Student: One loop of this target carries an aspartate directly after two arginines, an acid in a largely basic patch. The protein is an HTH arsR-type domain-containing protein from Rhodospirillales, possibly just one domain of it.

Its sequence is: MTEEGTRALSRRTIPRPDAADAELARLARALAHPARVRVLRLLARRDGCIGCDIVADLALAQSTVSEHLRILKAAGLIEGEVDGPRVCYRLRREGLARLKALAAAL

The starting antibody Fv is: VH: QVQLVQSGAEVKKPGASVKVSCKASGYTFTSLAMNWVRQAPGQGLEWMGWISLSDGDTNYAQKVQGRVTMTADTSTSTAYMDLRSLRSDDTAVYYCARRDWSKSYSYYGALDVWGQGTTVTVSS VL: DIVMTQTPLSLSVTPGQPASISCKSSQSLVFEFGIIDLYWYLQKPGQPPQLLIYEASKRASGVPDRFSGSGSGTDFTLKISRVEAEDVGIYYCMQHLERSRTFGQGTKVEIK

How do they meet?

Tutor: Every structure and outcome here comes from a prediction of the interface, not from an experiment. Numbering runs sequentially along each chain; H: and L: mark the binder's heavy and light chains, and unprefixed residues belong to the target. That aspartate, D47, meets H:N35, H:W50, L:H96 and L:R101, while neighbouring R46 pairs with L:D37. Nearby are helices bearing R41, L42, R45, I54, L58 and R93, and strands bearing E79, E81 and R90.

Student: The first trial makes three substitutions: S to G at position H:104, F to Y at position L:31 and R to Y at position L:99. What happens?

Tutor: Predicted affinity falls sharply. Originally H:S104 grazes I54, L:F31 lies against L42 and R45, and L:R99 against R45 and R93. The variant has no reliable placement, so I cannot single out a cause.

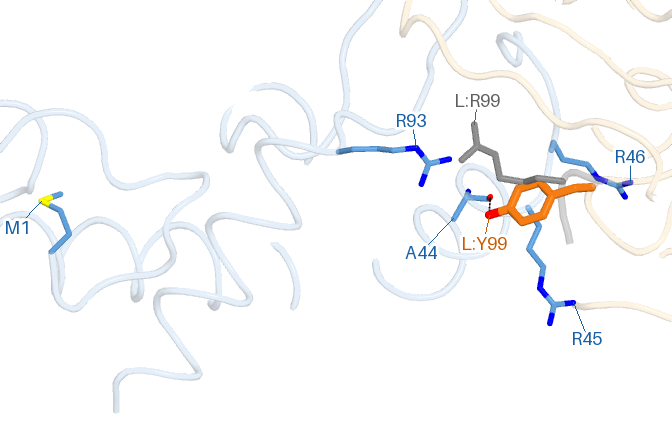
R to Y at position L:99 near R45, R46 and R93, with the old side chain gray, the new one orange and target residues blue. The close-ups each come from a single predicted structure, whose polar contacts are dashed; the discussion ignores those that don't recur across predictions.

Student: What about R to K at position H:99 with L to F at position L:97?

Tutor: That scores below the running best, still the starting design. H:R99, in CDR-H3, hydrogen-bonds to the backbone of D47 and C49, while L:L97 only brushes R45. Lysine may not reproduce arginine's spread of donors, but the new pose is too uncertain to tell.

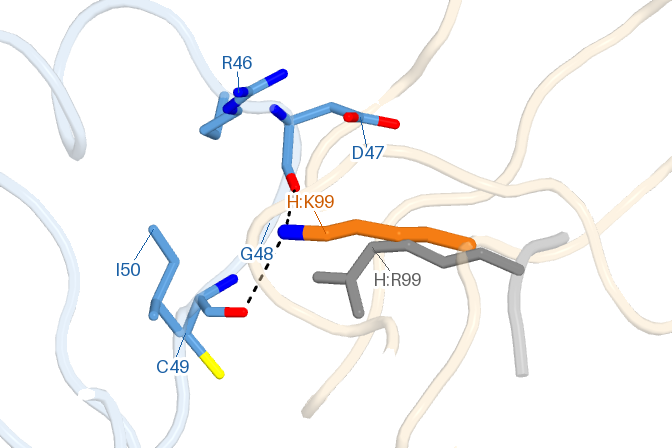
R to K at position H:99, beside D47, G48 and C49.

Student: And S to Y at position H:31, R to W at position H:99 and R to N at position L:99?

Tutor: It comes out far behind in the prediction, again without a dependable pose. Tyrosine adds bulk where H:S31 skims C49 and E81, and both arginines with their original contacts are replaced. Any of these could matter.

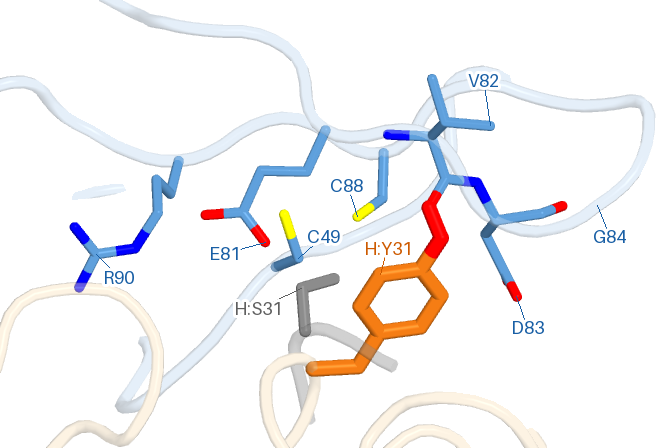
S to Y at position H:31, near C49, E81 and C88.

Student: Next is S to I at position H:52 alone.

Tutor: Predicted affinity rises, making this the running best. In CDR-H2, serine hardly reaches R90, whereas isoleucine rests against both R90 and D47. H:F29 also settles onto C49, D83 and C88. The added packing seems to outweigh a lost hydrogen bond from H:S54 to R90.

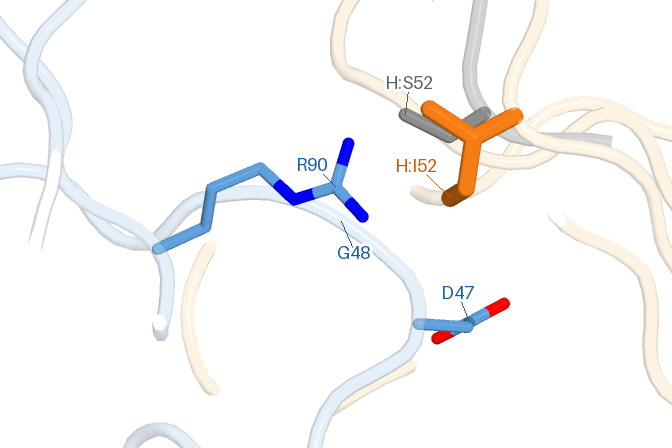
S to I at position H:52, with D47, G48 and R90.

Student: From there, I to N at position H:52 and D to Y at position H:57?

Tutor: The pair is predicted to bind worse. Asparagine trades isoleucine's packing for a hydrogen bond to R90, and tyrosine leans on R93, which aspartate scarcely touches. H:F29 leaves C49 and C88, and H:D55 switches its salt bridge from R90 to R93. Lost packing is a plausible cause, though the substitutions are not separated.

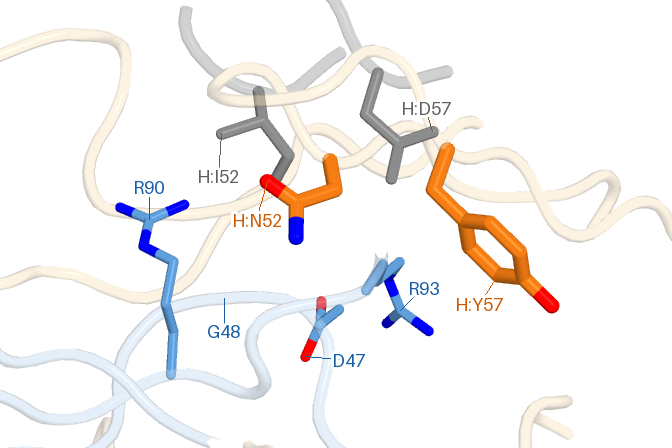
I to N at position H:52 and D to Y at position H:57, near R90 and R93.

Student: How about D to E at position H:55 with Y to K at position H:107?

Tutor: Predicted affinity decreases steeply, and no trustworthy pose emerges. In the running best, H:D55 pairs with R90 and H:Y107 covers I50, I54 and L58. Lysine probably suits that greasy patch poorly, although the longer acid could contribute too.

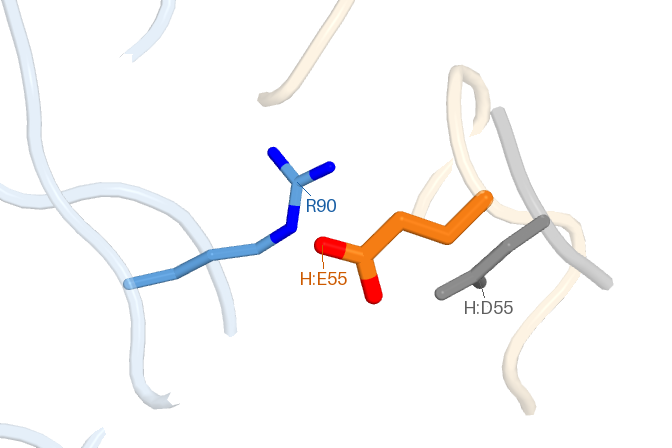
D to E at position H:55, next to R90.

Student: What does D to E at position H:57 do by itself?

Tutor: It scores about level with the running best and is not kept. The longer glutamate forms salt bridges with R90 and R93, while L:F33 loses touch with A59. Exposed charge pairs may gain little once they pay for displacing water.

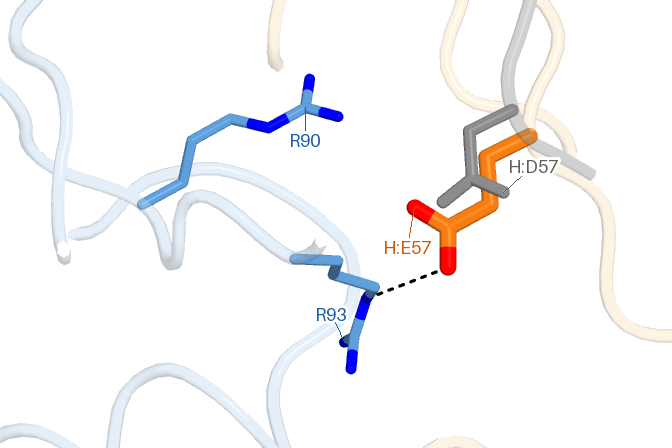
D to E at position H:57, with R90 and R93.

Student: Then F to L at position H:29 and Y to D at position H:108?

Tutor: This comes out ahead in the prediction, and both carry forward. Leucine keeps phenylalanine's contacts with E81, D83 and C88 but releases C49. H:Y108 has no consistent partner in the previous running best; aspartate pairs with R46 and lies against I50 and I54. H:T30 and H:S31 gain hydrogen bonds to E81, while H:N35 and H:R99 lose theirs to D47. Either substitution could drive the gain.

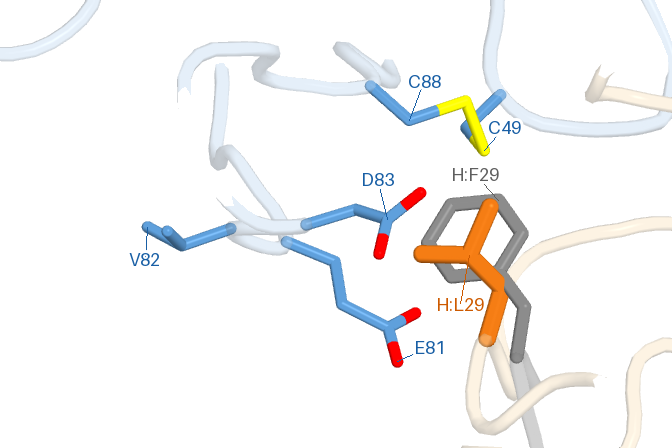
F to L at position H:29, near C49, E81, D83 and C88.

Student: Now L to I at position H:32, D to E at position H:57 and S to Y at position H:106.

Tutor: Predicted affinity increases, and all three enter the running best. Isoleucine loosens leucine's contact with C49, glutamate adds R93 to aspartate's pairing with R90, and tyrosine packs against I54, which serine merely grazes. L:R99 gains a hydrogen bond to the D47 backbone, while L:H96 loses its bonds to R46. Covering I54 may help, but the credit cannot be divided.

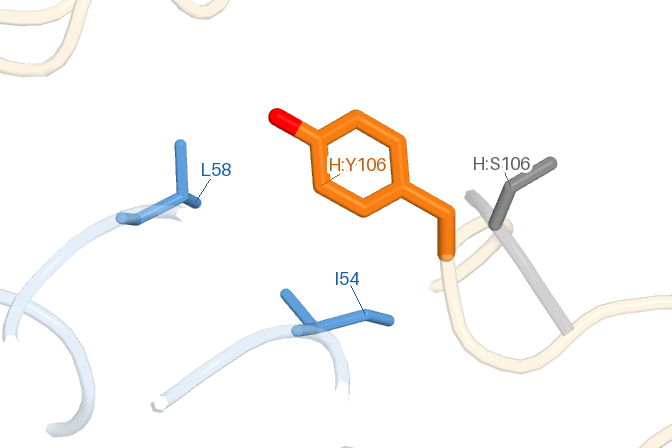
S to Y at position H:106 near I54 and L58, with the old binder overlaid on the new pose.

Student: What of S to R at position H:31 with R to F at position L:99?

Tutor: It scores far below the running best. H:R31 keeps serine's backbone bonds to C49 and E81, replacing the side-chain hydrogen bond to E81 with salt bridges to E79 and E81. L:F99 removes a positive charge near R90 and R93 but cannot donate arginine's hydrogen bonds to the R46 and D47 backbone. H:W50 also loses its bond to D47.

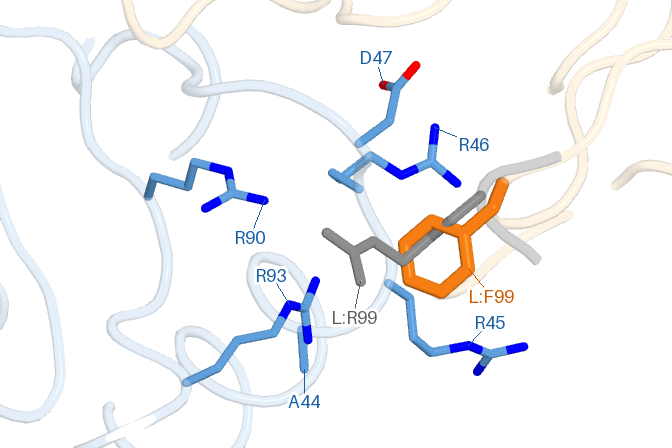
R to F at position L:99, among R45, R46, D47 and R93.

Student: And S to R at position H:31 alone?

Tutor: Predicted affinity again falls a long way, so the previous drop need not involve phenylalanine. The same salt bridges form, yet L:H96 stops packing against D47 and L:R99 loses its bond to that residue's backbone. I infer that a large residue here disturbs the fit around D47, although the local contacts alone do not explain the drop.

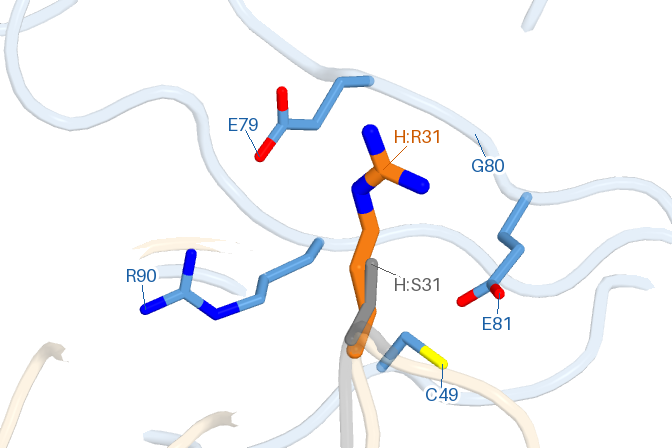
S to R at position H:31, with C49, E79 and E81.

Student: Next, D to I at position H:108 and F to G at position L:33.

Tutor: That is predicted to bind worse. H:D108 pairs with R46 and hydrogen-bonds to the D47 and G48 backbone; isoleucine only skims R46 and I54. Glycine removes the CDR-L1 ring lying on R38, L42 and L58. Both losses could count.

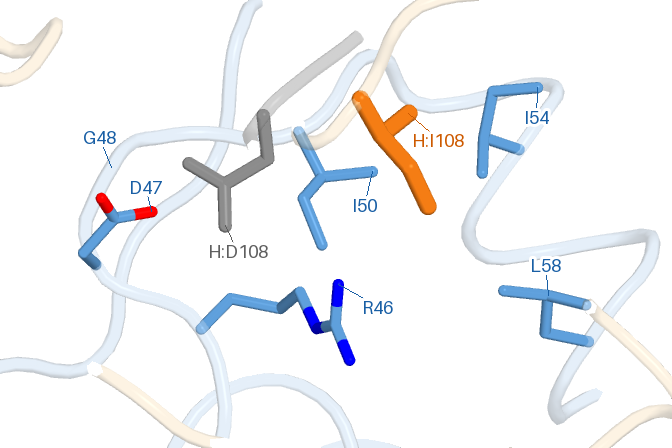
D to I at position H:108, near R46, D47, G48 and I54.

Student: What about D to G at position L:37?

Tutor: It comes out behind in the prediction. The salt bridge to R46 disappears, and glycine makes no lasting contact. H:W50 also loses its bond to D47, and L:F31 leaves L42. This acid probably helps hold R46 and the surrounding interface in place.

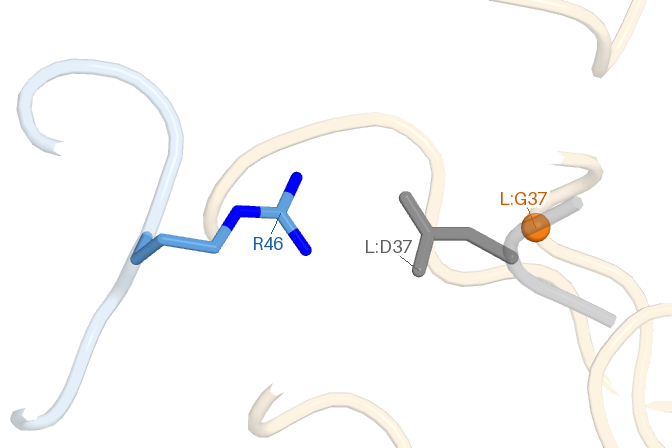
D to G at position L:37, beside R46.

Student: And I to F at position H:52 with Y to R at position H:105?

Tutor: Predicted affinity decreases greatly. Phenylalanine keeps isoleucine's contact with R90 and also reaches D47 and G48, while arginine abandons tyrosine's place on R86 for D53. H:D108 leaves I50, and L:R99 loses its bond to D47. Crowding at the loop or losing the ring on R86 might be responsible.

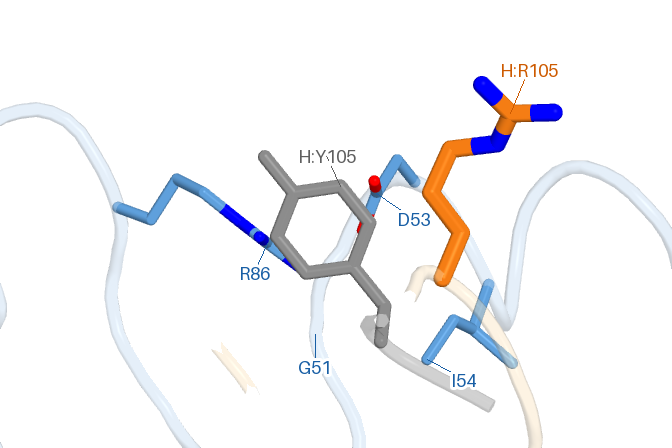
Y to R at position H:105, near D53 and R86.

Student: How do A to K at position H:33 and E to D at position H:57 fare?

Tutor: They are predicted to bind much worse. Alanine hardly touches D47; lysine pairs with it, but H:W50 loses its hold on D47 and H:S31 its backbone bond to C49. Aspartate gives up the salt bridges to R90 and R93. Since that exchange matters little in an earlier background, I suspect lysine of displacing established partners.

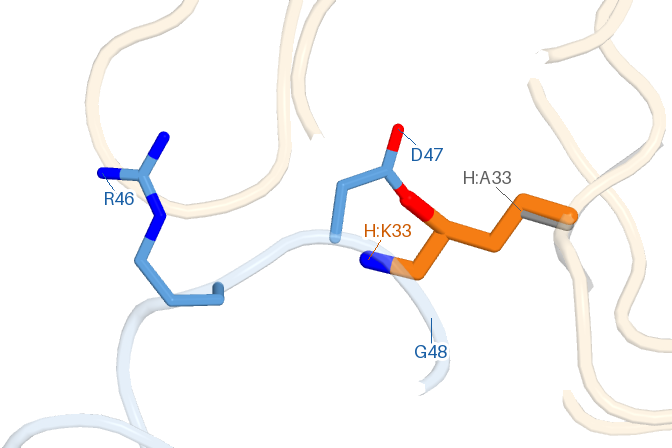
A to K at position H:33, with R46, D47 and G48.

Student: What about reverting D to Y at position H:108?

Tutor: It scores below the running best. Tyrosine hydrogen-bonds to R46 and packs against R46, I50 and I54, but lacks aspartate's salt bridge and its bonds to the D47 and G48 backbone. This lone substitution supports the small acid, even so near negative D47.

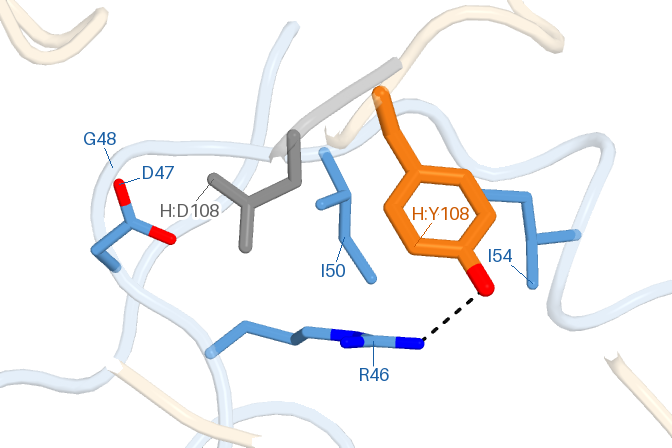
D to Y at position H:108, near R46, D47, I50 and I54.

Student: And T to L at position H:28, W to G at position H:50 and I to N at position L:35?

Tutor: Predicted affinity falls heavily, with no credible pose to inspect. Beforehand, H:T28 brushes E81, H:W50 packs against and hydrogen-bonds to D47, and L:I35 rests on L58. Removing tryptophan is a likely cause, but it is not isolated.

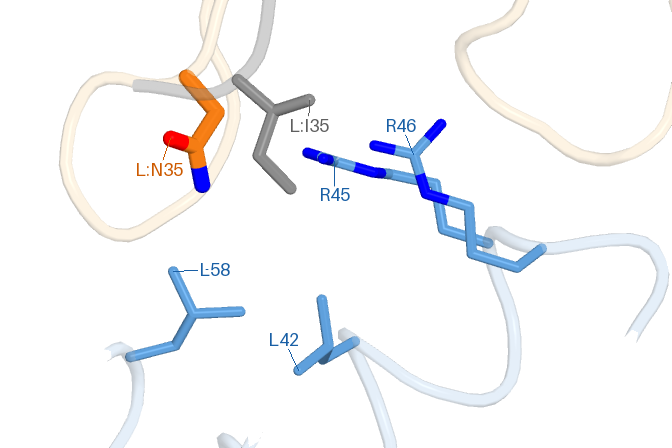
I to N at position L:35, near L42 and L58.

Student: Which design is best overall?

Tutor: The one from the ninth trial, carrying H:L29, H:I32, H:I52, H:E57, H:Y106 and H:D108. It is predicted to bind far better than the start, with a confidently modelled interface.

Its sequence is: VH: QVQLVQSGAEVKKPGASVKVSCKASGYTLTSIAMNWVRQAPGQGLEWMGWIILSDGETNYAQKVQGRVTMTADTSTSTAYMDLRSLRSDDTAVYYCARRDWSKSYYYDGALDVWGQGTTVTVSS VL: DIVMTQTPLSLSVTPGQPASISCKSSQSLVFEFGIIDLYWYLQKPGQPPQLLIYEASKRASGVPDRFSGSGSGTDFTLKISRVEAEDVGIYYCMQHLERSRTFGQGTKVEIK

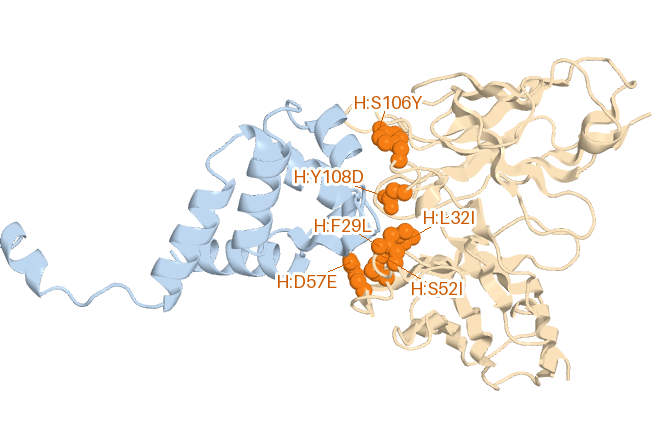
The final complex, with the target pale blue, the binder pale orange and side chains that differ from the start as orange spheres.

Student: So what does this target want from a binder?

Tutor: The predictions favor a close fit around the loop from R46 to C49. R46 takes acids at L:37 and H:108, each supported by a lone substitution. D47 is held by H:W50, L:H96 and L:R101, with arginines at H:99 and L:99 bonding to the loop's backbone. Along the strands, serine at H:31 beside E81 and isoleucine at H:52 against R90 are favored.

The model also puts nonpolar or aromatic side chains at L:31, L:33, L:35 and H:106 over L42, I54 and L58, and aromatics at H:101 and H:105 on R86, though none is tested alone. Avoid stripping the acids from R46, placing arginine at H:31, and probably adding bulk at H:33. An extra salt bridge is not enough to raise predicted affinity, especially when it costs contacts around D47.